A binder at this site on a DUF2384 domain-containing protein from Shewanella had to match a chemically mixed surface: helices bearing aromatic and aliphatic side chains, interspersed with glutamates and bordered by loops whose backbone could accept hydrogen bonds. The binder here was a nanobody. All structures and binding effects described were computed, and none was measured.

Target sequence: MCDGLELQRVLGLYYSKEEVIYVSSLLISWSSNSQEALNWLNKPIPAFEHMTAIEACEKGLSEHILTYLKQIENGGYA

Starting nanobody: DVQLVESGGGLVQAGGSLRLSCAASGFTFGDVLMYWGRQAPGKGREWVSGIDGDGSNTAYASSVKGRFTISRDNAKNTLYLQMNNLKPEDTALYYCVKVEVVSRRELMAGRSYAYWGQGTQVTVSS

Predicted complex (target, then binder):
């Protein structure tokens, strides 16, 4: 419960309110819970030179992370 | 099947310019998030610049911002990096990267995948 608020707070540093709702709903839906979604933001992403999503956002790649998530949502295996 | 072939590297004096190209094949180029990375001798790989599928969003590492310009020509399946005001610290093997879309389960488990080419050498003399 509190993890969902922390997830949205962290995402709000980099995304608009609408984007926070979208991204948080995807990550929660794709994981077991808000905590696992939050944990993912801090996992290195090998395909992004091992930057975490947070590190990428700090470097100005928030739109690239968003695009990547949209591509996965739209069925990368479709 | 995925093939990325970089070209345009070479030896250049500090202050000079080079334009790198990455010819892509084996996938639908216009939908794909791509970037340039580089690896200097004895150092780890470094993300340099990225561009989304339609070219509308570009991003740059702070060390190259204002000097490098990433672009793509989706009709020619080619990614570019215009490098201006080159410095000796830009000396590296430059490679283009295609970010692979993985399953939702794989993503959340911390797995991801990318394709890269063999690279093109850029050497900047002082």
């Amino acid at each position: 419960m509190c993890d969902g608020l922390e997830l949205q707070r962290v995402l709000g540093l980099y995304y608009s309110k609408e984007e926070v709702i979208y991204v948080s709903s995807l990550l929660i839906s794709w994981s077991s819970n808000s905590q696992e979604a939050l944990n993912w933001l801090n996992k290195p992403i090998p395909a992004f030179e091992h930057m975490t999503a947070i590190e990428a956002c700090e470097k100005g790649l928030s739109e690239h992370i968003l695009t990547y998530l949209k591509q996965i949502e739209n069925g990368g295996y479709a | 099947d995925v093939q990325l072939v970089e070209s345009g590297g070479g030896l250049v004096q500090a202050g000079g310019s080079l334009r790198l190209s990455c010819a892509a094949s084996g996938f639908t180029f216009g939908d794909v998030l791509m970037y340039w990375g580089r690896q200097a001798p004895g150092k780890g790989r470094e993300w340099v610049s990225g561009i989304d599928g339609d070219g509308s969003n570009t991003a740059y590492a702070s060390s190259v911002k204002g000097r490098f310009t990433i672009s793509r020509d989706n009709a020619k399946n080619t990614l570019y990096l215009q490098m201006n005001n080159l410095k000796p610290e830009d000396t590296a093997l430059y490679y283009c990267v295609k970010v692979e879309v993985v399953s939702r389960r794989e993503l959340m488990a911390g797995r991801s995948y990318a394709y890269w080419g063999q690279g093109t050498q850029v050497t900047v003399s002082s």

Numbering runs sequentially along each chain and follows no antibody scheme. Residues belong to the nanobody unless marked as the target's. Each step was compared with the incumbent, the best design up to that point.

What S103→I did to predicted binding was weaken it sharply. In CDR3, S103 had only grazed target I72, yet with isoleucine the complex could not be placed reliably. A bulky hydrophobic group may have disturbed the loop's shape, though the contacts could not show this.

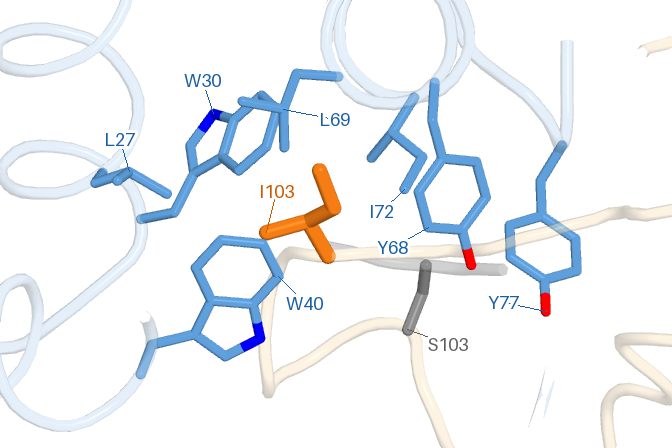
S103→I laid onto the earlier pose near target W30, Y68 and I72, with the old side chain gray, the new one orange and target residues blue. The close-ups each come from a single predicted structure, whose polar contacts are dashed; the discussion ignores those that don't recur across predictions.

Given G50→S, A59→Q and E106→V, the model expected diminished binding. In CDR2, position 50 still skimmed target H64, while position 59 traded target L61 for target E63. Position 106 had no lasting contact either way. Y35 lost its hold on target A47. Giving up a nonpolar contact with leucine was one plausible cost, but no replacement was tested alone.

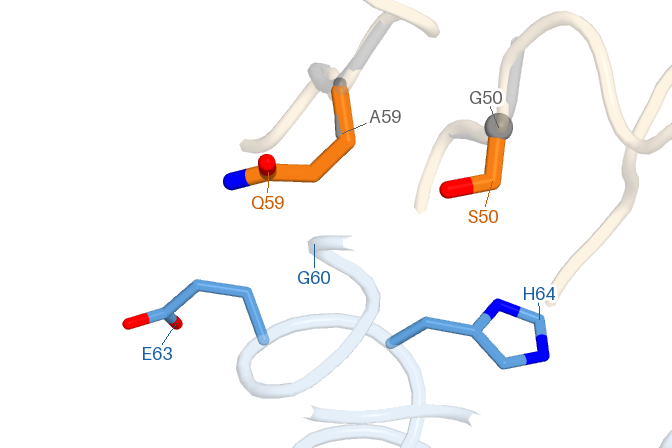
A59→Q and G50→S near target G60, E63 and H64, with the old binder laid onto the new pose.

S103→F, R104→H and L107→R together greatly weakened modelled binding, and no dependable pose emerged. R104 had rested on target W30 and I72 and hydrogen-bonded to the backbone of target E73. L107 had sat among target W30, W40, Y68 and I72, a hydrophobic cluster where a charge would probably be costly, although added bulk at 103 might have sufficed.

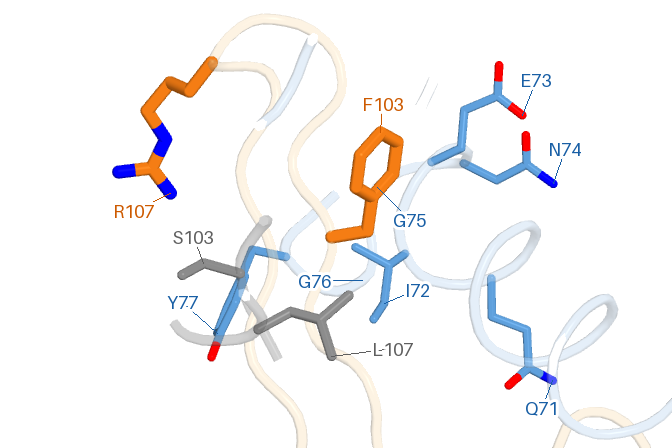
L107→R and S103→F laid onto the earlier pose, with target Q71 through Y77.

What E100→K, V101→Y and S103→L did to computed binding was reduce it severely. E100 had brushed target Y68, and V101 had lain against target Q71, I72 and G76. The new placement was too uncertain to interpret. A larger hydrophobe at 103 was again a suspect, inseparable here from the charge reversal and the added ring.

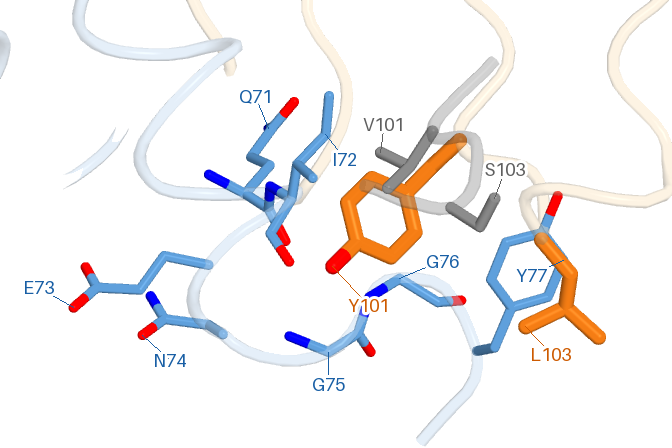
V101→Y and S103→L laid onto the earlier pose, with target Q71 through Y77.

Given A59→V and S112→G, the model expected improved binding. A59 had met only target L61, whereas valine also reached target G60 and H64. In CDR3, glycine gave up the serine's packing and hydrogen bond with target A47 and merely skirted target P46. Fuller nonpolar packing at 59 may have outweighed that loss, or glycine may have eased the loop. Both replacements entered the incumbent.

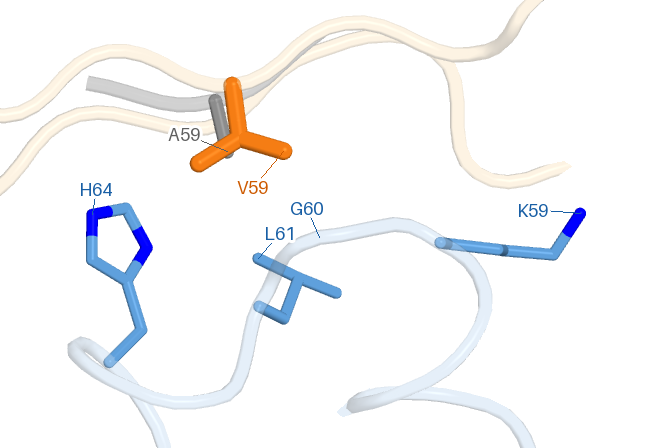
A59→V beside target G60, L61 and H64.

I51→V strengthened predicted binding and was carried forward. This CDR2 position scarcely met target H64 before or after, so its own contacts did not explain the gain. Elsewhere, Y95 gained packing against target E49, and V101 against target Y68 and G76, suggesting that the shorter side chain let the nanobody settle differently.

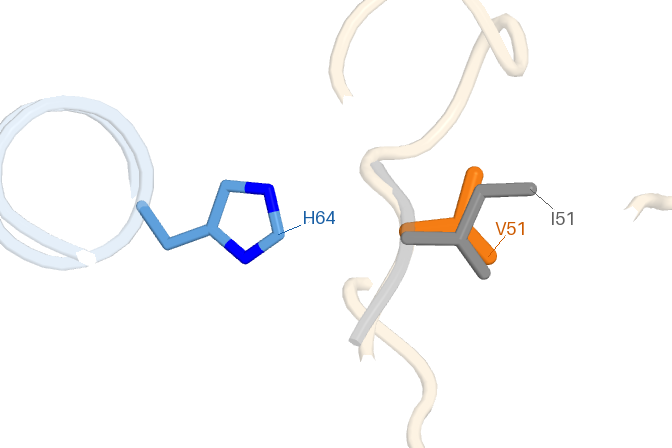
I51→V near target H64.

What Y35→W did to modelled binding was weaken it. The CDR1 tyrosine had leaned on target E49 and hydrogen-bonded to its side chain and the local backbone. Tryptophan lay against target A47 and F48 without those bonds. The pose shifted, and N57 lost its hydrogen bond to target H64. The larger ring apparently could not stand in for the phenol.

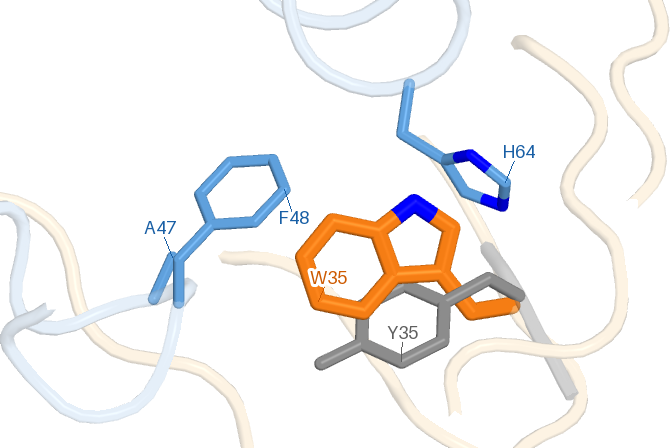
Y35→W near target A47, F48 and H64, with the old binder laid onto the new pose.

Given D52→T, V99→I and R104→G, the model expected stronger binding. D52 had hardly reached target H64, while threonine packed against target Q71. Position 99 kept target Y68 and exchanged target F48 for target A47. Glycine at 104 surrendered the arginine's hydrogen bond and most of its contact with target W30 and I72. The nanobody shifted, bringing L33 onto target Q71, Y35 onto target H64 and W47 onto target F48. The benefit may have come from this reseating as a whole, and all three replacements joined the incumbent.

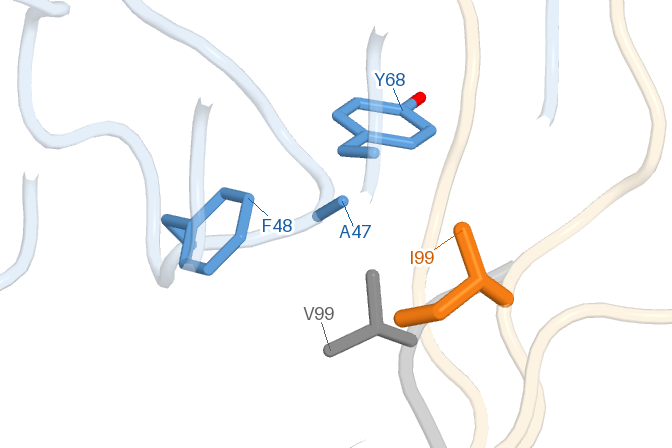
V99→I among target A47, F48 and Y68.

Y35→R weakened computed binding. Tyrosine had by now been resting on target H64 and hydrogen-bonding to its backbone. Arginine turned instead to target F48 and the backbone of target A47. W116 picked up target E49, but R45 and W47 lost their packing there, so the flexible, charged side chain seemed to unsettle the framework contacts.

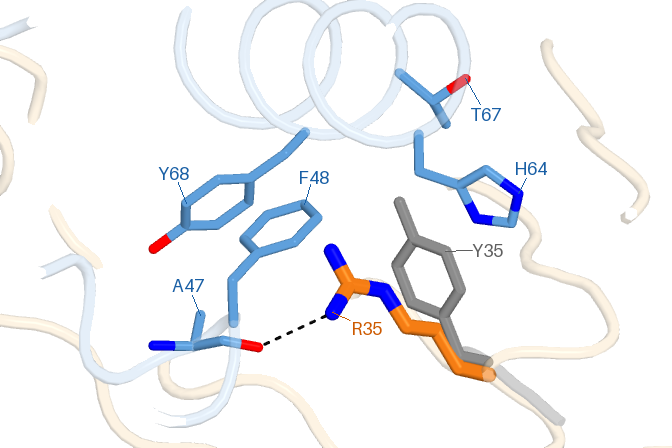
Y35→R with target A47, F48 and H64.

What Y113→K did to predicted binding was leave it about as it was. The CDR3 tyrosine had covered target P46, while lysine only brushed target P46 and A47. That ring contact evidently contributed little, and the incumbent stayed.

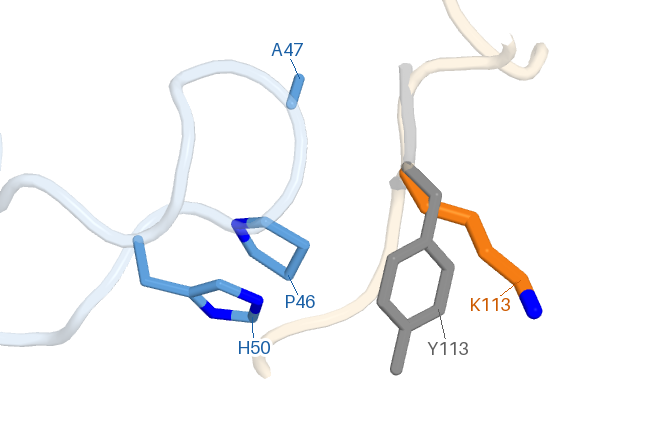
Y113→K near target P46, A47 and H50.

Given T52→I and R111→L, the model expected essentially unaltered binding, and neither was kept. Isoleucine met target Q71 as threonine had, which suggested that the hydroxyl was dispensable. Position 111 remained at the fringe of target P46 and Y68, with or without a charge.

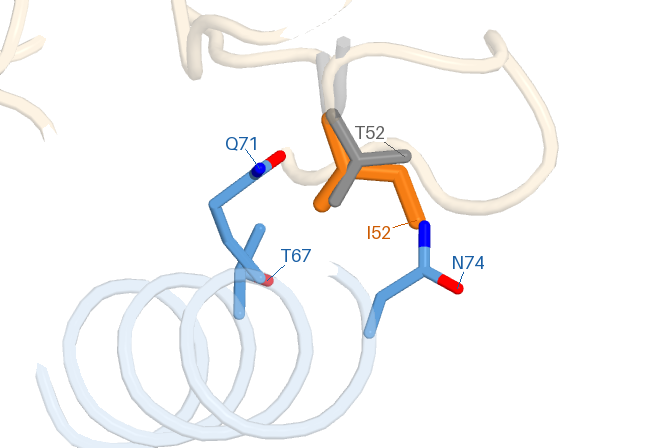
T52→I near target T67, Q71 and N74.

T58→K, V59→F and V101→I greatly weakened modelled binding. Position 58 lost its faint contact with target T67, phenylalanine met the same target E63, H64 and T67 as valine, and I101 reached target G76. In CDR1, however, D31, L33 and Y35 lost contacts with target Q71, Y68 and H64, respectively. The large ring may have levered the nanobody away from that helix, though its effect was not isolated.

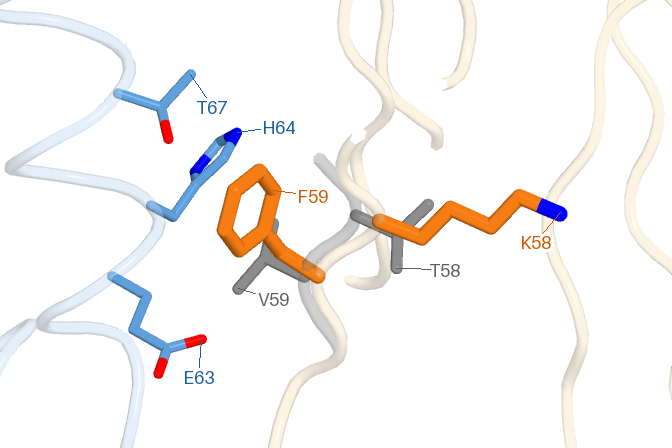
V59→F and T58→K near target E63, H64 and T67, with the old binder laid onto the new pose.

What S103→F, R105→N and M108→H did to computed binding was cut it steeply. R105 had formed a salt bridge with target E36, packed against target W30 and hydrogen-bonded to that residue's backbone. M108 had nestled among target L27, W30, E36 and W40. Their successors only grazed the target, while F103 found target G75. Losing both the charge pair and the methionine packing probably hurt, alongside any cost at 103.

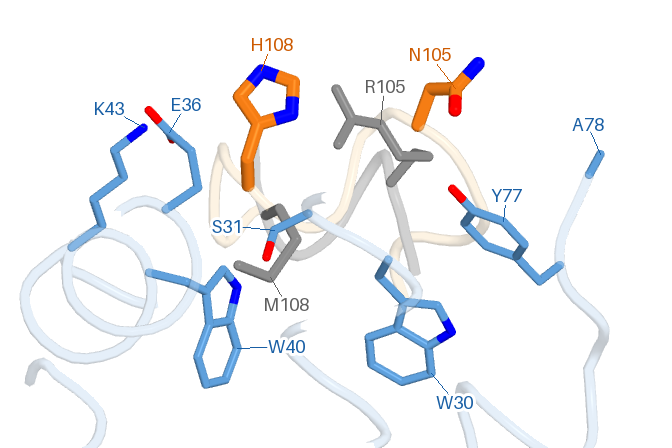
M108→H and R105→N with target W30, E36, W40 and K43.

Given Y35→H and L107→Y, the model expected much poorer binding and found no trustworthy pose. Histidine may have been too short for the tyrosine's hydrogen bond to target H64, and tyrosine too large or polar for the leucine's place among target W30, W40, Y68 and I72. Either could have been responsible.

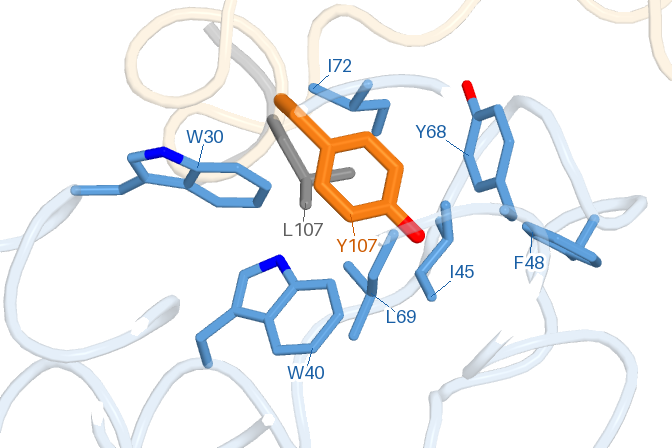
L107→Y among target W30, W40, Y68 and I72.

T52→Y with R105→Q weakened predicted binding by a wide margin. Tyrosine still lay against target Q71, but neutral glutamine lost the salt bridge to target E36 and only skimmed target S29 and W30. Framework packing on target E49 also lapsed. The result again suggested a role for arginine at 105, without excluding crowding at 52.

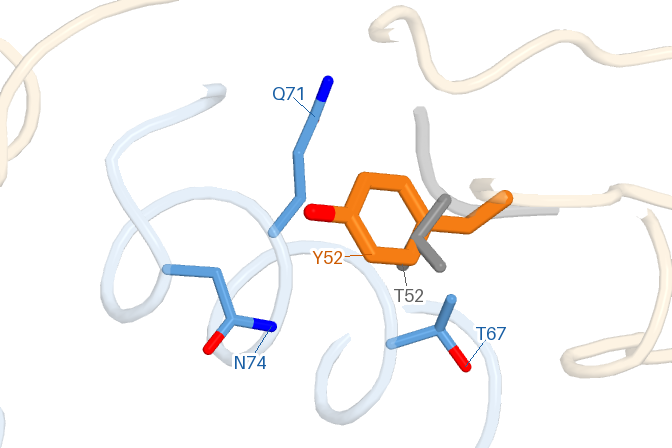
T52→Y near target T67, Q71 and N74.

What V32→A did to modelled binding was leave it roughly unchanged. Both side chains at this CDR1 position were marginal to target Q71, which probably explained the tolerance. The backbone hydrogen bond between L107 and target W40 disappeared without evident cost. The incumbent was retained.

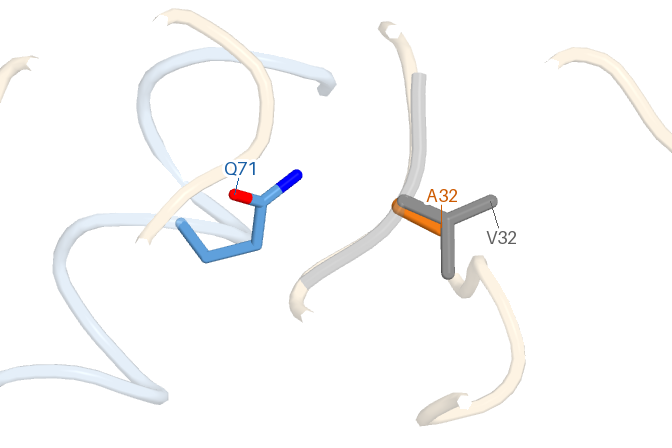
V32→A near target Q71.

Given G53→N and L107→A, the model expected reduced binding. In CDR2, asparagine kept the backbone hydrogen bond to target Q71 and added side-chain bonding and packing there. Alanine kept the backbone bond to target W40 but lost all the leucine's packing in the hydrophobic cluster. The vacated space likely cost more than the new polar contact returned.

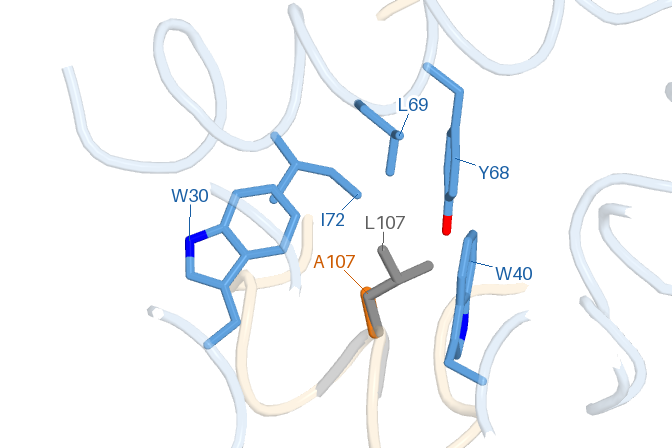
L107→A among target W30, W40, Y68 and I72.

The best design overall carried I51→V, D52→T, A59→V, V99→I, R104→G and S112→G. It had a confidently modelled interface and was predicted to bind far better than the starting nanobody.

Final sequence: DVQLVESGGGLVQAGGSLRLSCAASGFTFGDVLMYWGRQAPGKGREWVSGVTGDGSNTVYASSVKGRFTISRDNAKNTLYLQMNNLKPEDTALYYCVKIEVVSGRELMAGRGYAYWGQGTQVTVSS

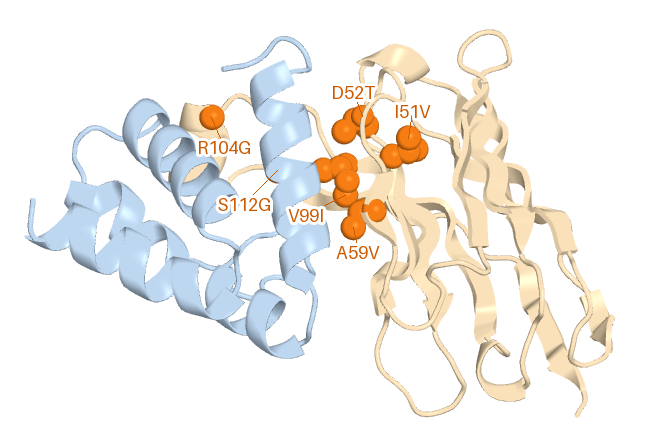
The whole final complex, with the target pale blue, the nanobody pale orange and the side chains that differ from the start as orange spheres.

The predictions favored a CDR3 that filled the target's hydrophobic cluster with nonaromatic, nonpolar side chains: leucine at 107 against target W30, W40, Y68 and I72, and methionine at 108 against target L27, W30 and W40, with arginine at 105 pairing with target E36. The evidence for these came from contacts and combined replacements. Along the target helix from E63 to Q71, the predictions favored tyrosine at 35 and modest branched side chains at 52 and 59, helped indirectly by valine at 51. I99 spanned target A47 and Y68, while framework R45 and W47 held the target loop around E49.

Positions 32, 111 and 113 appeared tolerant of the replacements tried, and arginine at 104 was dispensable in combination. The clearest things to avoid were tryptophan or arginine at 35 and isoleucine at 103. Less directly, the predictions disfavored other bulky hydrophobes at 103, aromatic rings at 52 or 59, glutamine at 59, loss of R105 or M108, and a charged, aromatic or very small side chain at 107.